Redesigning a minibinder against a Lactococcus N-acetyltransferase

The target is an N-acetyltransferase from Lactococcus, and the sequence shown may be only one domain of it. The chosen site is hard because it mixes chemistries at close quarters. One helix sets a greasy phenylalanine among lysines, a glutamate and an asparagine, while nearby strands and loops offer nonpolar patches and exposed backbone. A binder has to cover the greasy parts and still answer the charges. Every structure and every verdict on binding here is computed, the verdicts coming from how a structure prediction model rates each variant's interface; nothing is measured, and whether any design really binds is unknown.

Target sequence: MKHEKQDLSALTEKLIIENVNLSVLTEVMMIETTGFSAEEAATETAMRERIEKVQDTFLVAKTDSGKVVGFIVACASKVRYITDELFENVRKNEEADDYLLVLSLAVLPEFQHQGIAGKLLFALENVAKKQQRKAISLTCLAEKVGFYEANGYCNEGVSTSSHAREIWYNLVLELAY

Starting binder sequence: QNELAREARKIMSETNDEFVRLLREIRRLKKNSTDEEERERLEELEEELEEPEEEFIELVFLFYEEFDIDDDGSFRVRR

Predicted structure:
């Protein structure tokens, strides 16, 4: 009787985190639409604009074979808290803006629970520090607050957003200089 | 385990701060220097610090592979 071997390749693959480019738009959109409902997911047009306008704060996680398995995208802002308008349109990042606002963080389901989101958050933290940003800010649902707190974020209370009739929390990582 | 992981994450973030601070200081000194020989030495130093920083980031990534830091699903990270 032959034993069925488990495929552990996804658990042991080395990951590279790098800035996005347009060649991976389709893969990024697949991750976005897999991870978010049709109401929450960015349109392809919005995602293309993010790649074009905020590439320097848009990171993808790739396997050795070049497969994109996760991404994080943020935009620079003068205000500390994200607003719903930024999910539809972004502007080119300005050096003078103090905050990075995370628009999306997503990992393919079969690659989750392997620390990939944490790696993406840390990589973005490094980018933000090198850009001399003062903080990274985002909103999340209650069940994700613990995840962001484990990654150094502080819960600053309920957001003004009522998207999807949910209660959203503002999570902020202050950056030291 | 969560407390230990949070503590390790803090140490990694503080170590990363040191690399960023050193590189920023070198770049500031280069920008303000009026001596071409001095700028060349500072540029060489900057390049020499980039490799150790990259190696440090790789060690951070090994940490994330070893520790299962909570649910990293995509659905709840927006807004």

The binder is a 79-residue minibinder with two helices and a C-terminal loop. In the starting model, helix 1 lies along the target's Phe122, Glu125, Asn126 and Lys129. Helix 2 covers Phe122 and Lys119, and the loop reaches Phe87, Ser104 and Lys144. Each candidate below changes the best design so far.

1. The first candidate carries Y64I, in helix 2. The binder's Tyr64 packs on the target's Gly118 and Lys119 and hydrogen-bonds to Asn151. For this mutation the binding call is a prediction of much weaker binding than the best design so far, so Tyr64 stays. The model no longer places Ile64 with any confidence. A likely reason is that isoleucine, with no hydroxyl, cannot replace the hydrogen bond to Asn151.

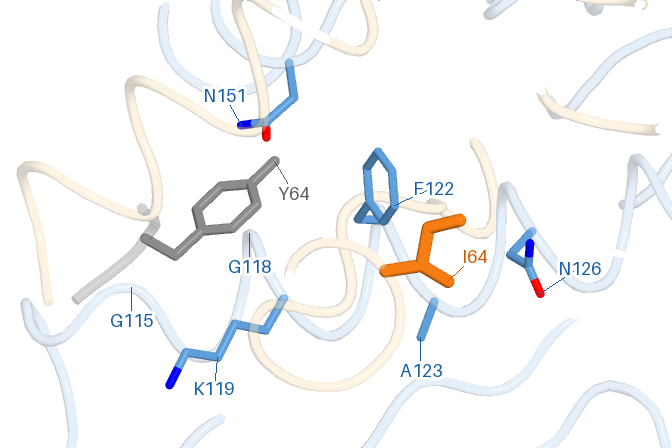
Y64I laid onto the earlier design's pose, with the old side chain in gray, the new one in orange and target residues, including Lys119, Phe122 and Asn151, in blue. Only one of the repeated predictions is pictured each time, with dashes for its possible hydrogen bonds; the description keeps to bonds found in a majority of the models.

2. The next candidate combines E65V + G73E. Glu65, in helix 2, packs on the target's Lys119 and forms a salt bridge with it; Gly73, in the loop, only brushes Gln112. Carrying E65V + G73E, the binder is predicted to bind far worse than the best design so far, and neither mutation is kept. Neither new residue settles into a trustworthy position. Valine has no charge to pair with Lys119, which may be part of the trouble, but the two mutations cannot be separated.

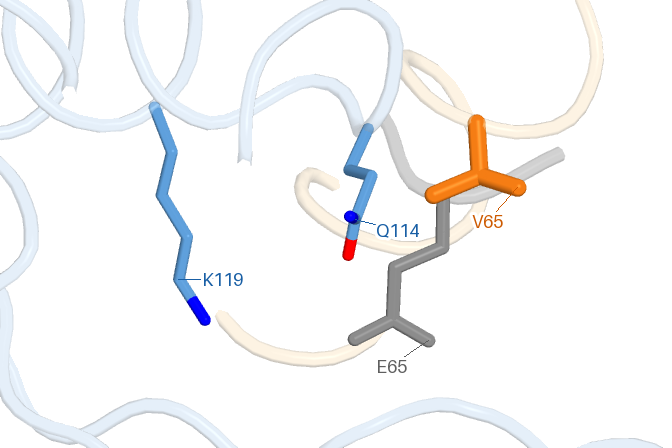
Close-up of E65V with the target's Gln114 and Lys119.

3. This candidate has one mutation, R78A, in the loop, where Arg78 packs on the target's Phe87. Our model suggests that R78A enhances recognition of the target, and it is carried forward. Ala78 now packs on Thr139 and pairs with it backbone to backbone. Elsewhere Phe56 reaches Phe122, Asp70 hydrogen-bonds to the backbone of Gly115, and the backbone of Ser74 hydrogen-bonds to Lys144, while Arg76 leaves Leu141. The small side chain probably lets the loop sit closer to the strand.

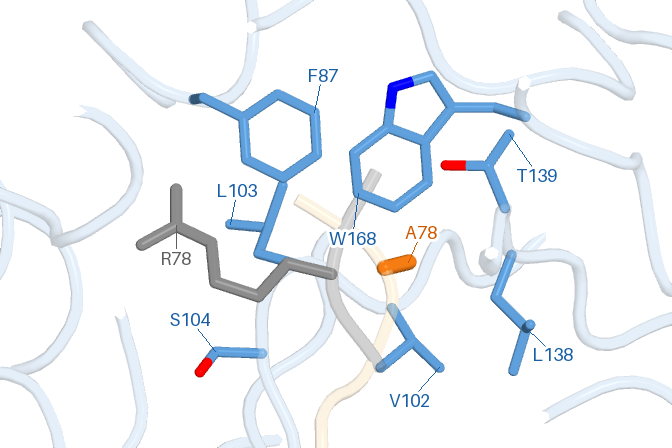
Close-up of R78A with target residues including Phe87, Ser104, Leu138 and Thr139.

4. Here R24L + E58Q are introduced together. Arg24, in helix 1, hydrogen-bonds to the backbone of the target's Lys129 and Tyr177 and packs on Gln132; Glu58, in helix 2, forms a salt bridge with Lys14. With both in place, the predicted verdict for binding is improvement, and both are carried forward. Leu24 packs on Lys130, Gln132 and Tyr177, whereas Gln58 finds no lasting partner. Leu23 now touches Lys130 and Tyr64 touches Phe122, though Asp70 loses Gly115. Removing a positive charge from beside Lys129 and Lys130 may help, but the pair shares the credit.

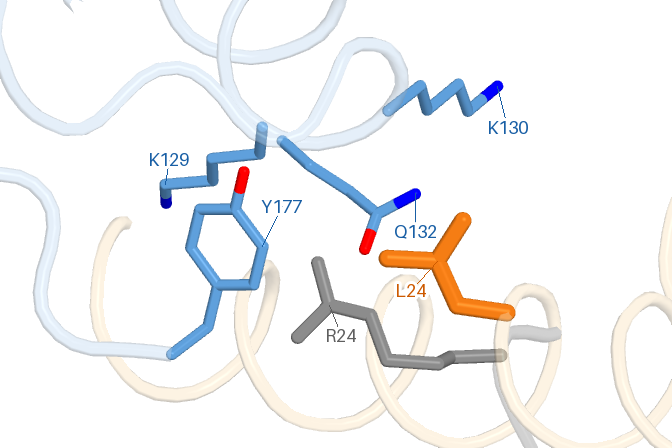
Close-up of R24L with the target's Lys129, Lys130, Gln132 and Tyr177.

5. This candidate pairs F61E + D71V. Phe61, in helix 2, packs on the target's Ile17 and Lys119; Asp71, in the loop, makes only slight contact with His113 and Phe147. The binding call for these mutations is a predicted large loss relative to the best design so far, and both are dropped. Glu61 does gain a salt bridge with Lys119, and the backbone of Val71 hydrogen-bonds to His113. But the contact with Ile17 goes, as does the salt bridge between Glu53 and Lys130. A charged side chain is probably a poor match for nonpolar Ile17.

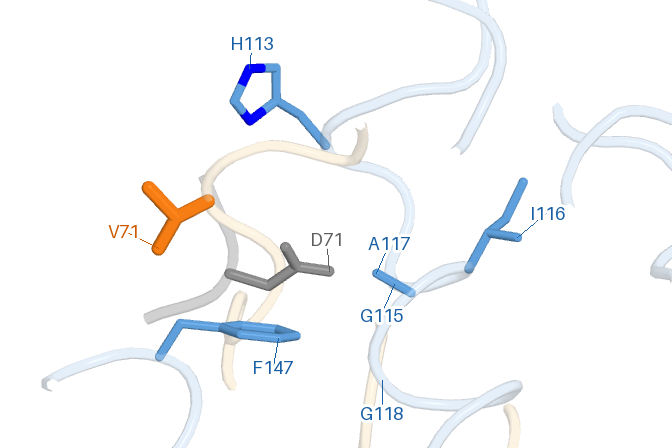
Close-up of D71V with target residues including His113, Gly115, Ala117 and Phe147.

6. Now N16D + E55H. Asn16, in helix 1, packs on the target's Phe122 and hydrogen-bonds to Asn126 and Lys129; Glu55, in helix 2, has no steady contact with the target. Carrying N16D + E55H, the binder is predicted to bind far worse than the best design so far, which stands unchanged. The model loses its grip on the pose of both residues. The old contacts do not explain this well, since an aspartate could in principle suit Lys129.

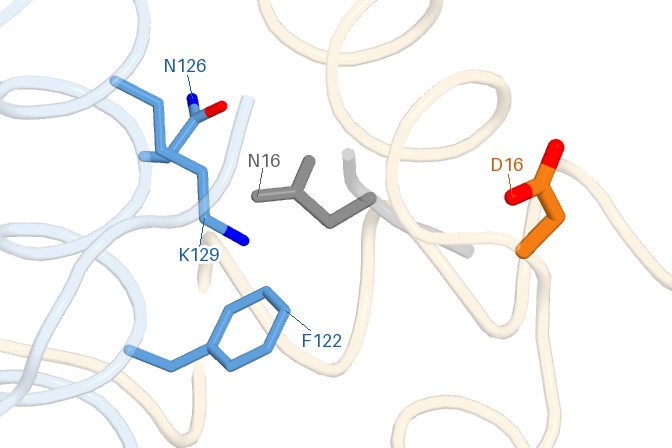
N16D laid onto the earlier design's pose, with the target's Phe122, Asn126 and Lys129.

7. This candidate tests R9M + I57L. Arg9, in helix 1, forms a salt bridge with the target's Glu125, hydrogen-bonds to the backbone of Asn151 and packs on that residue; Ile57, in helix 2, packs on Phe122. Our model suggests that R9M + I57L strongly hinders recognition of the target, so neither is kept. No reliable placement emerges for either residue. Methionine cannot answer the charge of Glu125, a plausible cause, though I57L may contribute.

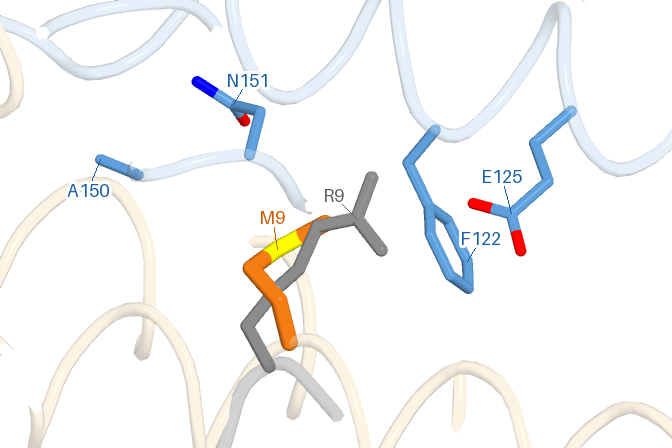
Close-up of R9M with the target's Phe122, Glu125, Ala150 and Asn151.

8. Two aromatic positions change in F61W + F75L. Phe61 packs on the target's Ile17 and Lys119, and Phe75, in the loop, on Leu105, Ala117 and Lys144. If these mutations are introduced, the predicted verdict is severe impairment, and both phenylalanines stay. The model is unsure where either replacement goes. Tryptophan is bulkier than phenylalanine and leucine is not aromatic, so either change could spoil the fit.

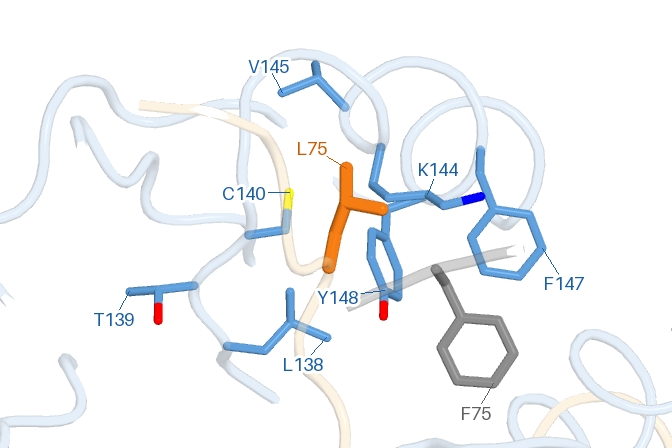
F75L laid onto the earlier design's pose, with target residues including Leu138, Lys144 and Phe147.

9. This candidate carries L24F + R79E. Leu24 packs on the target's Lys130, Gln132 and Tyr177; Arg79, near the end of the loop, hydrogen-bonds to the backbone of Glu40 and packs on Glu40, Ala41 and Phe87. For this pair the binding call is a predicted steep drop from the best design so far, and neither is adopted. Both new residues lack a dependable pose. Glutamate at 79 would bring like charge toward Glu40, a probable handicap, but the part played by Phe24 is unknown.

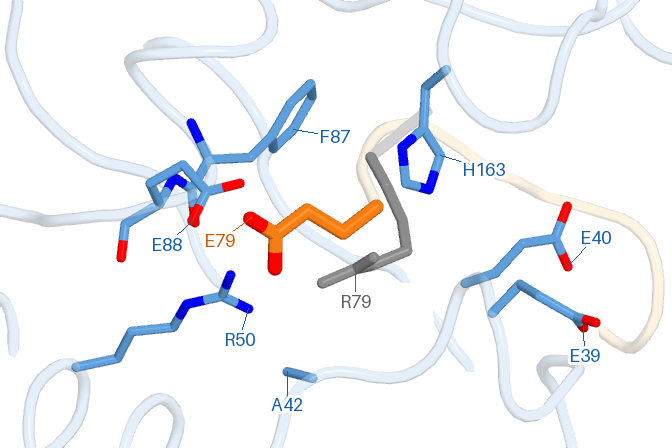
Close-up of R79E with target residues including Glu40, Phe87 and His163.

10. Next comes R6P + E65A. Arg6, in helix 1, packs on the target's Ala150, and Glu65 packs on Lys119 and pairs with its charge. Carrying R6P + E65A, the binder is predicted to bind far worse than the best design so far, and both mutations are set aside. Neither residue is placed with confidence. As with valine earlier, alanine at 65 cannot form the salt bridge to Lys119, though R6P may also be to blame.

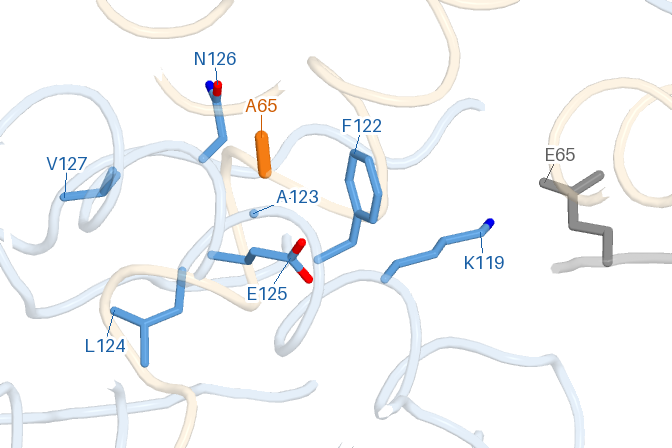
E65A laid onto the earlier design's pose, with target residues including Lys119, Phe122 and Asn126.

11. This candidate is R9N + F61V. Arg9 bonds to the target's Glu125 and to the backbone of Asn151, while Phe61 covers Ile17 and Lys119. Our model suggests that R9N + F61V greatly hinders recognition of the target, and the best design so far is retained. The poses of both new side chains are uncertain. Both are smaller than the residues they replace, so lost reach and lost surface are likely causes that cannot be told apart.

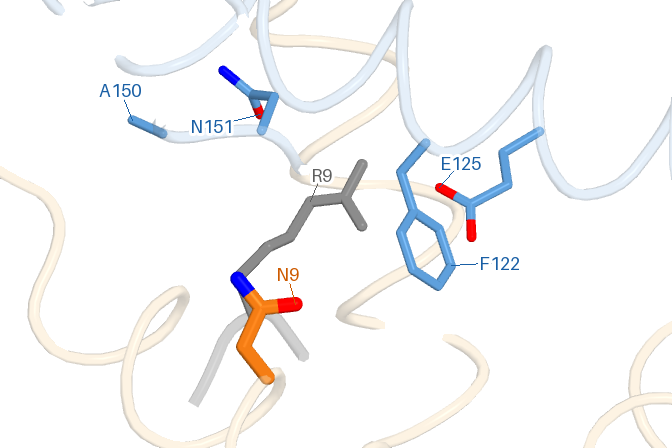
R9N laid onto the earlier design's pose, with the target's Phe122, Glu125, Ala150 and Asn151.

12. Two large aromatics arrive with R6W + Q58Y. Arg6 packs on the target's Ala150, and Gln58 has no steady contact. Should both be introduced, the predicted verdict is impairment, and neither is kept. Trp6 only grazes Ala150, Tyr58 touches nothing lasting, and Arg79 loses its hydrogen bond to the backbone of Glu40. The added bulk seems to buy no new contact.

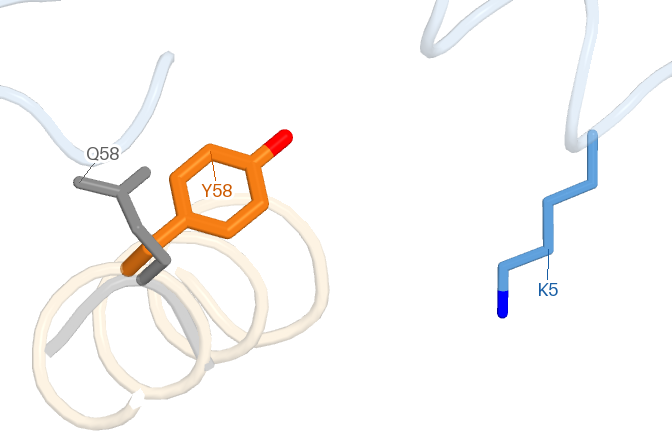
Close-up of Q58Y with the target's Lys5.

13. A single mutation, S74A, falls in the loop, where Ser74 hydrogen-bonds to the target's Lys144. The binding call for S74A is predicted to be essentially unchanged from the best design so far, and Ser74 is kept. Ala74 packs on Gly35, and the backbone of Ala78 gains a hydrogen bond to Thr139. Against that, Tyr64 leaves Phe122 and Val77 leaves Leu105. The gains and losses may simply offset each other.

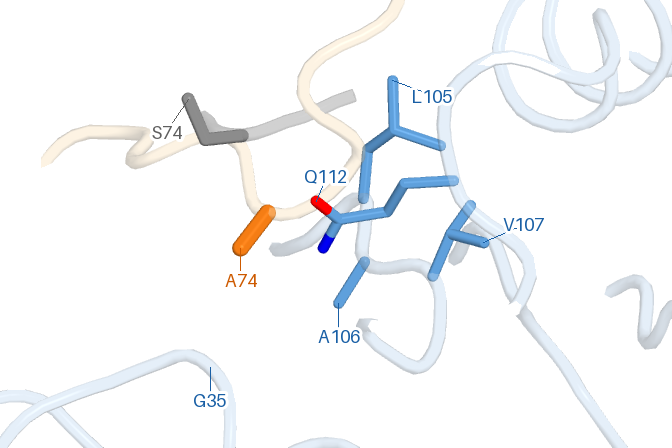
S74A, with the old binder laid onto the new pose, and target residues including Gly35, Leu105 and Gln112.

14. N16D returns with a new partner, as N16D + D72G. Asn16 touches the target's Phe122, Asn126 and Lys129, and Asp72, in the loop, forms a salt bridge with Lys144. Carrying N16D + D72G, the binder is predicted to bind far worse than the best design so far, which is left as it was. Again the model cannot settle either residue. Glycine has no side chain to pair with Lys144, which probably hurts, but N16D has now fared badly in both of its pairings.

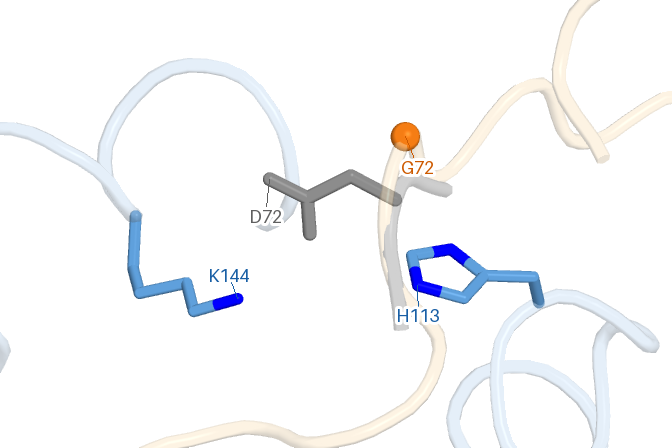
Close-up of D72G with the target's His113 and Lys144.

15. This candidate brings R9H + L22P, both in helix 1. Arg9 forms a salt bridge with the target's Glu125 and also holds Asn151; Leu22 has no steady contact. Our model suggests that R9H + L22P enhances recognition of the target, and both are carried forward. His9 keeps hydrogen bonds to Glu125 and to the backbone of Asn151, and packs on Phe122, Asn151 and Gly152. Arg6 now hydrogen-bonds to the backbone of Glu149 and Tyr153, while Asn16, Arg21 and Leu23 each lose a contact. Histidine, both polar and aromatic, may suit this mixed spot; Pro22 touches nothing, so its share is unclear.

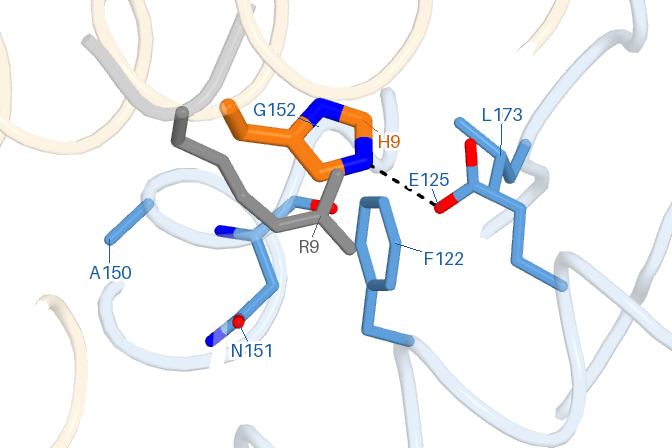
Close-up of R9H with target residues including Phe122, Glu125, Asn151 and Gly152.

16. The candidate here is S13N + D17I, also in helix 1. Ser13 hydrogen-bonds to the target's Glu125 and Lys129, and Asp17 forms a salt bridge with Lys129. If these mutations are introduced, the predicted verdict is severe impairment, and neither is adopted. Confidence in the pose of both residues disappears. Isoleucine cannot pair with the charge of Lys129, a likely factor, though S13N may matter too.

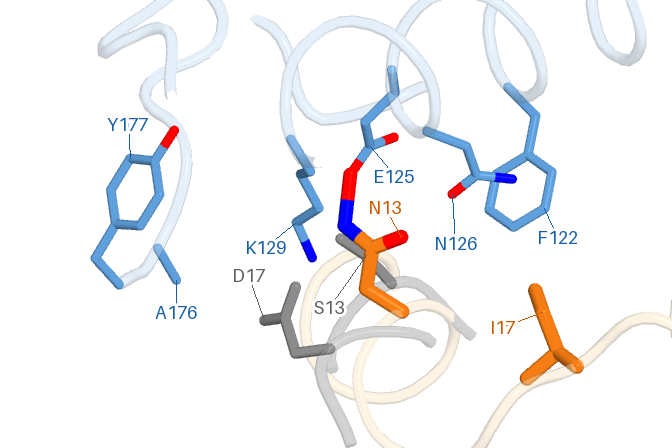
Close-up of S13N and D17I with target residues including Glu125, Asn126, Lys129 and Tyr177.

The overall best is the candidate with R9H + L22P, which also carries R78A, R24L and E58Q. It is predicted to bind far better than the starting design.

Final binder sequence: QNELAREAHKIMSETNDEFVRPLLEIRRLKKNSTDEEERERLEELEEELEEPEEEFIQLVFLFYEEFDIDDDGSFRVAR

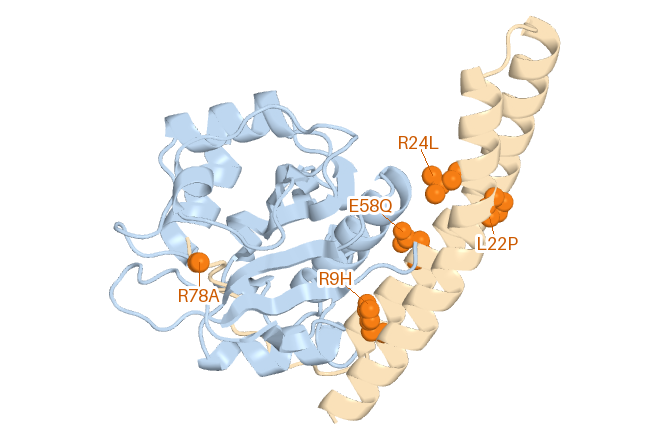
The whole final complex, with the target in pale blue, the binder in pale orange and the side chains that differ from the start as orange spheres.

What does this target want from a binder? Along helix 1, the predictions favor a polar residue at 9 that can reach Glu125 and the backbone of Asn151. Histidine does well there, while methionine and asparagine each sink with a partner mutation. They also favor keeping Ser13, Asn16 and Asp17 around Glu125, Asn126 and Lys129, and a leucine at 24 beside Lys130, though none of these was tested alone.

In helix 2, Tyr64 matters on its own evidence. Phe61 looks hard to replace, since glutamate, tryptophan and valine all fail in combination, and an acid at 65 seems needed to pair with Lys119. In the loop, a small residue at 78 helps by itself, letting the backbone pair with Thr139, while position 74 tolerates serine or alanine. Phe75, Asp72 and Arg79 are best left alone until tested singly.

What to avoid, on these predictions, is stripping away the acids that face the target's lysines, putting charge against Ile17, or adding bulk at 6 and 58 where it finds nothing to hold.